The target was MlpB, a protein from Flavobacteriaceae, and the sequence used may cover only one domain of it.

Target sequence: MSCNSNEKKEVVSQEISKKETLVVTPTKQVVSTSNFEIVENEKVCMVNDRYMTVKQIPIEADGTIYWGCCENCVKKLQENIAGVRNAKDPITGNEVDKANAVIVQNKENGVVFYFESKSSAEKFIASNS

Starting nanobody: QVQLQESGGGLVQPGGSLRLSCIASGRTSSIFEIGWFRQVPGKERTFVSGINLDFDSTYYVNSVKGRFTISRDRAKNTVYLQMNSLKPEDTAVYYCAARERQSFFSYWGQGTQVTVSS

The site combined a polar patch around target N48, D49 and R50 with a hydrophobic surface including target F36, V111 and F113. Binder E33 and R101 formed salt bridges with target R50 and D49, respectively, while binder F104 lay on the hydrophobic surface and framework F47 met target E108 and N109.

Numbering is sequential along each chain and follows no antibody scheme. All structures and outcomes here were computed, and none was measured at the bench.

## Variant 1: Q102W

Q102W, in CDR3, ranked worse than the starting design. The glutamine had rested against target A87 and hydrogen-bonded to the backbone of target K88. With tryptophan, the binder could not be placed reliably, so the starting sequence remained the working design.

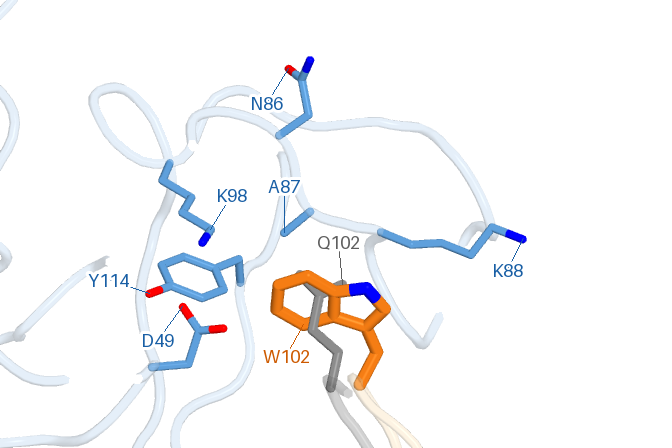
Q102W near target A87, K88 and K98, with the old side chain gray, the new one orange and target residues blue. These views use one predicted model apiece and draw its polar contacts as dashes; the text goes by what most predictions agree on, which may be fewer bonds.

## Variant 2: Q102W/S106T

Q102W/S106T came out behind in the prediction and was dropped. In a shifted pose, the large indole lay against target D49, A87, K88, K98 and Y114, but the backbone hydrogen bond was gone. Binder position 106, also in CDR3, made no consistent contact as serine or threonine.

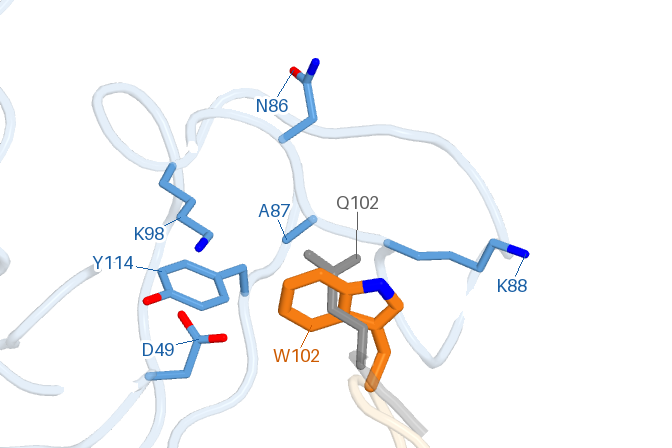
Q102W beside target D49, A87, K88, K98 and Y114.

## Variant 3: F55D

F55D, in CDR2, was computed to be strongly favorable and became the working design. The phenyl ring had leaned on target V47 and K76, whereas aspartate hydrogen-bonded to target N48. Binder N52 replaced binder S57 as another partner of that asparagine, and binder Q102 gained a bond to the backbone of target N86. A small hydrogen-bond acceptor probably suited this polar edge better than a ring.

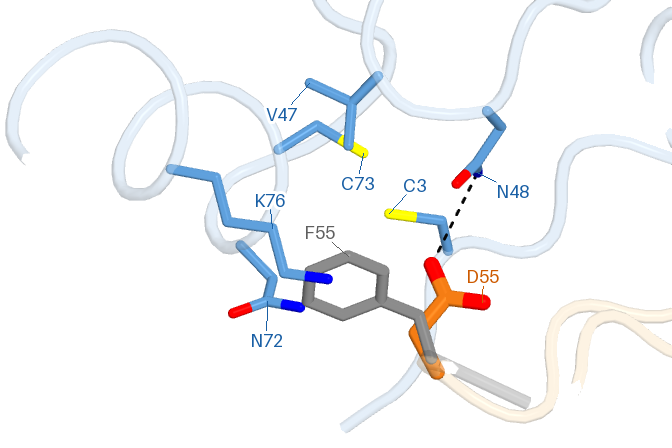
F55D with target V47, N48 and K76.

## Variant 4: Q102W

Q102W, now on the D55 background, ranked far worse and was not kept. No reliable binding geometry emerged. The mutation removed a glutamine that bonded to the backbone of target N86 and K88, a loss that tryptophan alone apparently could not offset.

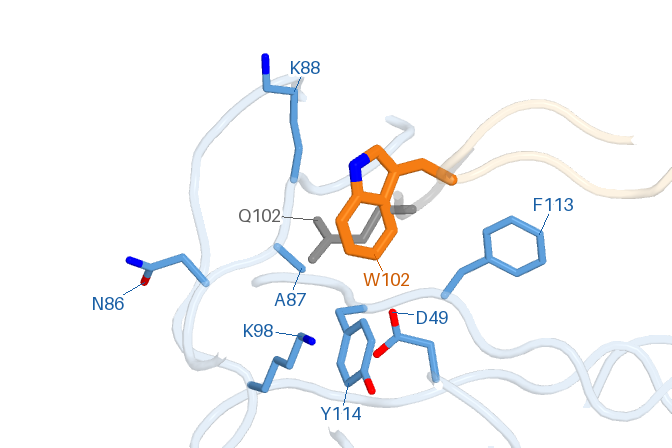
Q102W among target N86, A87, K88 and Y114.

## Variant 5: Y59M/R99P/F105G

The predicted effect of Y59M/R99P/F105G was strongly negative, and the set was discarded. In CDR2, Y59 had lain against target R50. In CDR3, R99 had contacted target V111 near the like charge of target R50, and F105 had grazed target N109. The new pose was uncertain. Proline and glycine may have reshaped CDR3, but no single mutation could be blamed.

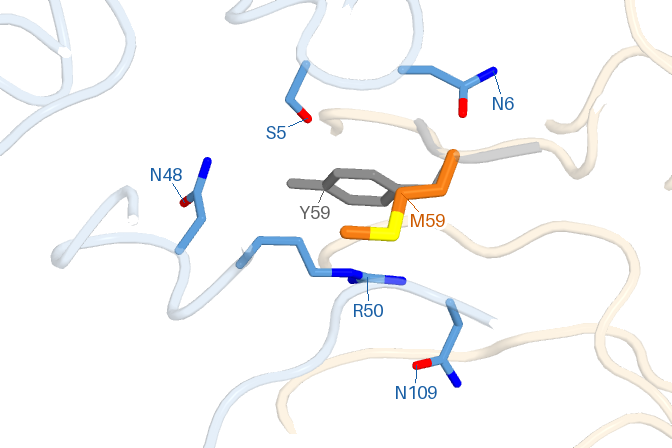
Y59M near target S5, N48 and R50, with the variant laid onto the earlier pose.

## Variant 6: S103Y/F104Y

S103Y/F104Y, in CDR3, was expected to reduce affinity and was set aside. Binder position 103 only brushed target F113 before and after. Binder F104 had contacted target F36, F113 and F124. Tyrosine instead lay against target V111 and F113 and hydrogen-bonded to target N106 and N109. The added polar contacts brought no net benefit in this setting.

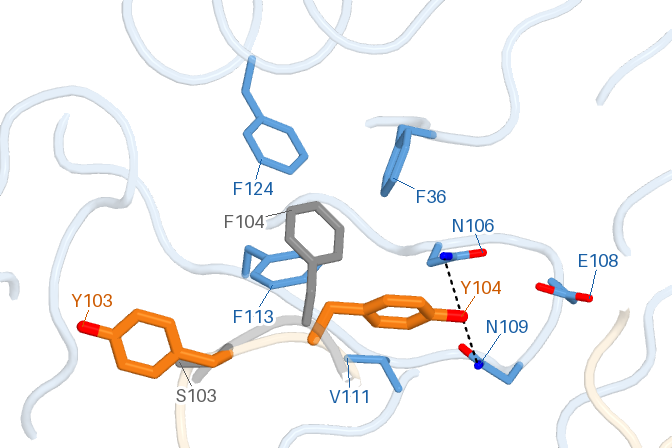
S103Y/F104Y with target F36, N106, N109, V111, F113 and F124.

## Variant 7: I34M/D55F/S103G

I34M/D55F/S103G fell far behind in the prediction. The pose moved, and the restored phenylalanine contacted target V47, N48 and K76, while the hydrogen bonds from binder positions 52 and 55 to target N48 disappeared. Binder S57 also lost a bond to the backbone of target C3. CDR1 position 34 had no stable contact either way, and binder G103 only skimmed target V111 and F113. Undoing F55D plausibly contributed, though it was not isolated here. The working design was unchanged.

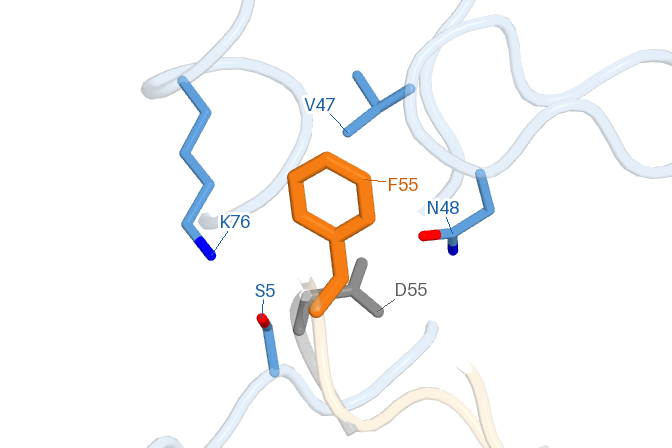
D55F near target V47, N48 and K76, with the old binder laid onto the new pose.

## Variant 8: S103Y

S103Y alone was computed to be strongly unfavorable and was not adopted. The serine had made only marginal contact with target F113, and the tyrosine variant had no dependable pose. The contacts did not explain so large a drop.

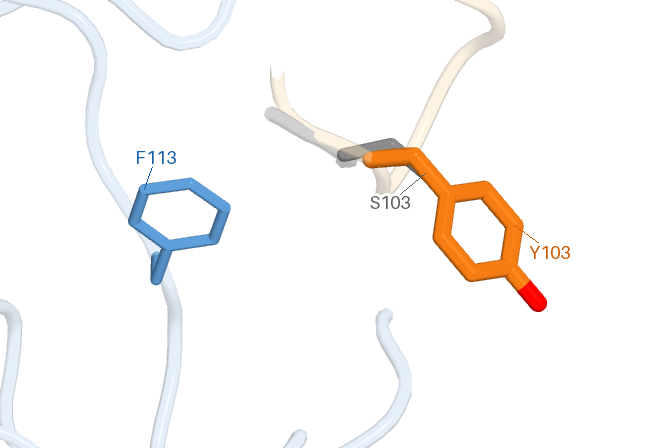
S103Y beside target F113, with the variant laid onto the earlier pose.

## Variant 9: Q102W/S103Y/F104Y

Q102W/S103Y/F104Y ranked better, and all three mutations joined F55D in the working design. The binder shifted, setting W102 against target A87, K88, K98 and Y114, and its Y103 against target K88 and P90. Binder Y104 contacted target F36, V111 and F113 while hydrogen-bonding to target N106 and N109. Binder F32, N52 and D55 lost their contacts with target N48, and binder R101 approached the like charge of target K98.

Q102W and S103Y/F104Y had each ranked worse on this same background, so the benefit depended on combining them. The three rings probably fitted the surface together in the shifted pose, where lysine methylenes and proline offered nonpolar contact.

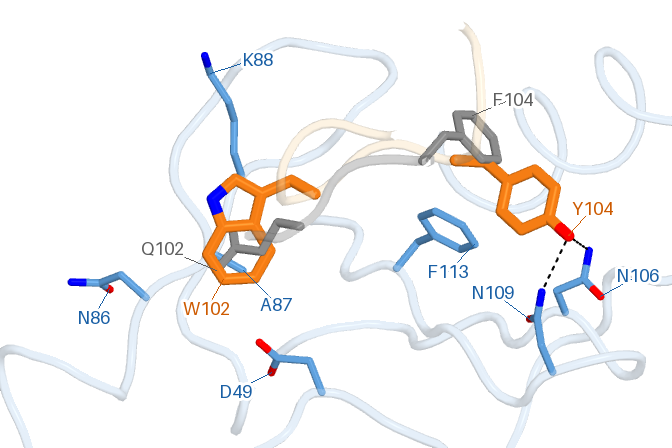
Q102W and F104Y with target A87, K88, N106, N109 and F113.

## Variant 10: S57G/Y104N

S57G/Y104N had a negative predicted effect and was dropped. CDR2 position 57 lacked a persistent contact in either form. In an altered pose, binder N104 still touched target F113 and hydrogen-bonded to target N128, but gave up target F36, N106, N109 and V111. Asparagine was probably too small to replace the ring, although the glycine may also have mattered.

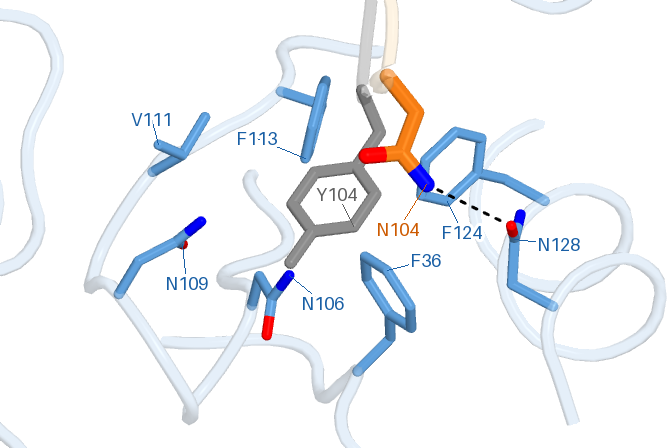
Y104N with target F36, N106, N109, F113 and N128.

## Variant 11: R99F/Y104W

R99F/Y104W ranked far worse, leaving the working design as it was. The pair removed the charge of binder R99, which had sat on target V111 near target R50, and the tyrosine hydroxyl that reached target N106 and N109. The complex could not be modelled with confidence, so the two effects remained unresolved.

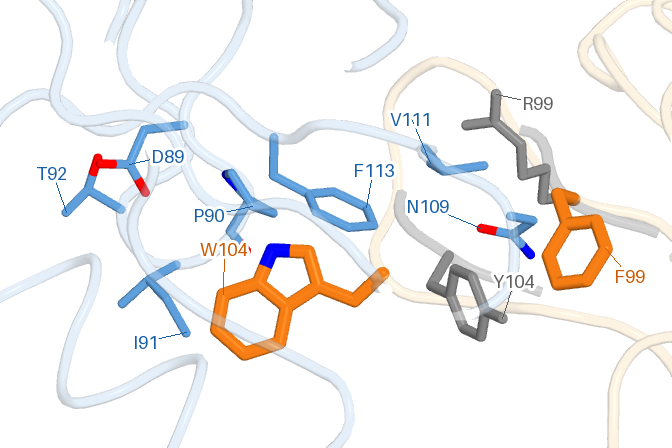
R99F/Y104W near target P90, N109, V111 and F113, with the variant laid onto the earlier pose.

## Variant 12: E33F/F105E

E33F/F105E was expected to reduce affinity sharply and was discarded. Phenylalanine could not preserve the salt bridge from CDR1 E33 to target R50, and glutamate put a charge where binder F105 had lightly touched target N109. No trustworthy pose resulted, and either change could have been responsible.

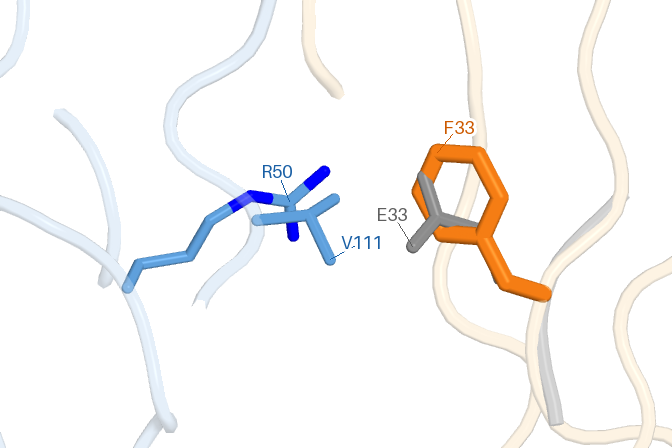
E33F near target R50 and V111, with the variant laid onto the earlier pose.

## Variant 13: F105L

F105L came out far behind in the prediction and was not kept. The binder's placement became uncertain, which the ring's faint contact with target N109 did not explain. Binder F105 may have supported the shape of CDR3 itself, consistent with the losses in variants carrying glycine or glutamate there.

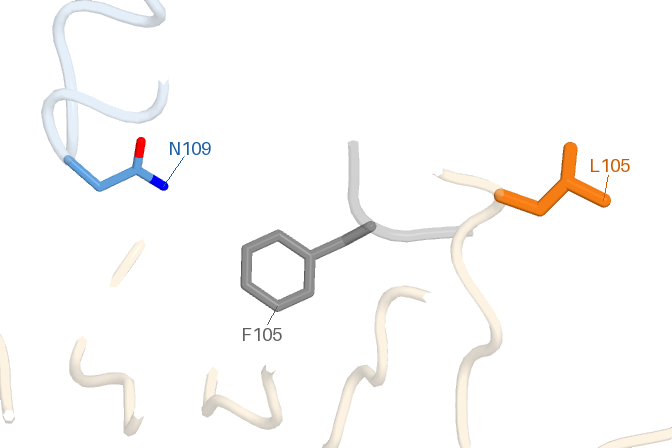
F105L beside target N109, with the variant laid onto the earlier pose.

## Variant 14: Y59L

Y59L was computed to be highly unfavorable, so tyrosine stayed. It had hydrogen-bonded to target S5 and R50, whereas leucine kept only the packing against target R50. The pose changed, and binder Y104 reached target F124, but binder E33 lost its salt bridge and binder R99 left target V111 and R50. The tyrosine seemed to help hold the arrangement around target R50.

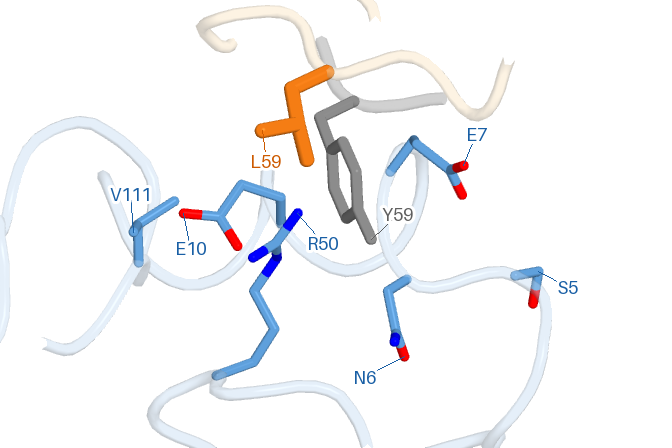
Y59L with target S5, R50 and V111.

## Variant 15: F32H/S57Q

F32H/S57Q came out ahead in the prediction, and both mutations entered the working design. Binder Q57 reached target N4, where the shorter serine had made no lasting contact. CDR1 position 32 had no regular partner before or after. Glutamine's reach offered a plausible explanation, but neither mutation was tested alone.

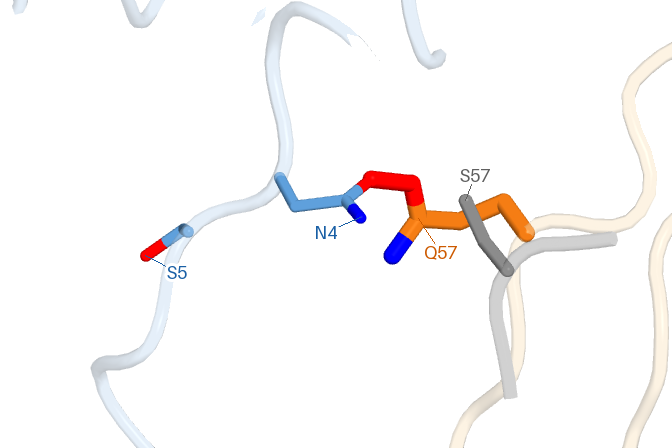
S57Q beside target N4 and S5.

## Variant 16: Y104F

The reversion Y104F ranked far worse and was dropped. It removed only the hydroxyl that bonded to target N106 and N109, yet the binder no longer had a well-defined pose. Phenylalanine had served in the early designs, so the hydroxyl appeared to matter specifically in the remodelled interface.

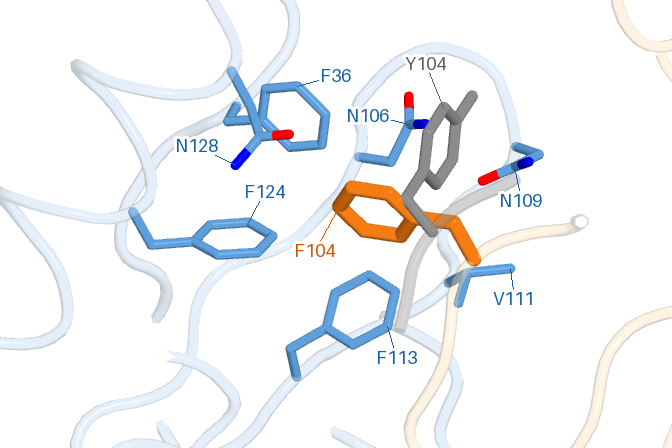
Y104F with target F36, N106, N109, V111 and F113.

## Variant 17: Q57V/R101N

For Q57V/R101N, the predicted effect was strongly negative, and neither mutation was retained. Binder V57 only grazed target C3, S5 and N48 in place of the contact with target N4. Binder N101 escaped the like charge of target K98 but lost the salt bridge to target D49. As the pose moved, binder W102 left target Y114 and binder Y104 left target F36. The bridge may have positioned CDR3, though its role was not isolated.

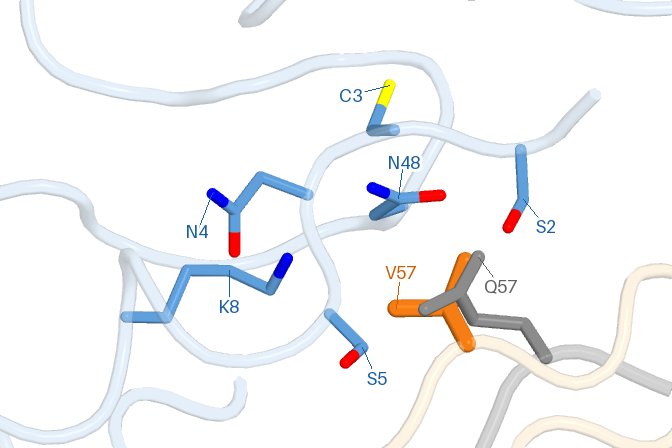
Q57V with target C3, N4, S5 and N48.

## Final design

The best design was variant 15, carrying F32H/F55D/S57Q/Q102W/S103Y/F104Y. It ranked far better than the start, and its interface was predicted with confidence.

Final sequence: QVQLQESGGGLVQPGGSLRLSCIASGRTSSIHEIGWFRQVPGKERTFVSGINLDDDQTYYVNSVKGRFTISRDRAKNTVYLQMNSLKPEDTAVYYCAARERWYYFSYWGQGTQVTVSS

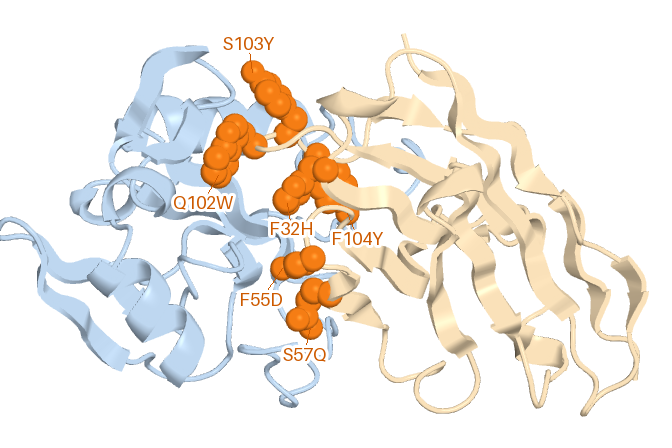
The whole final complex, with the target pale blue, the binder pale orange and side chains that differ from the start as orange spheres.

The predictions favored an aromatic CDR3 stretch, introduced as a unit: W102 against target A87, K88, K98 and Y114, Y103 on target P90, and Y104 with its ring on the hydrophobic surface and its hydroxyl at target N106 and N109. At the charged patch, the best design kept an acid at binder 33 and a tyrosine at binder 59 for target R50, and an arginine at binder 101 for target D49. Binder R99 met target V111, while framework F47, N62 and K65 added contacts with target loops. Polar side chains were favored at binder 55 and, as a pair, at 32 and 57, although D55 lost its direct contact along the way.

The predictions disfavored introducing only part of the aromatic stretch, removing the Y104 hydroxyl once the stretch was in place, and putting leucine at binder 59 or 105. Variants that gave up either salt bridge also ranked far worse, though always alongside other changes.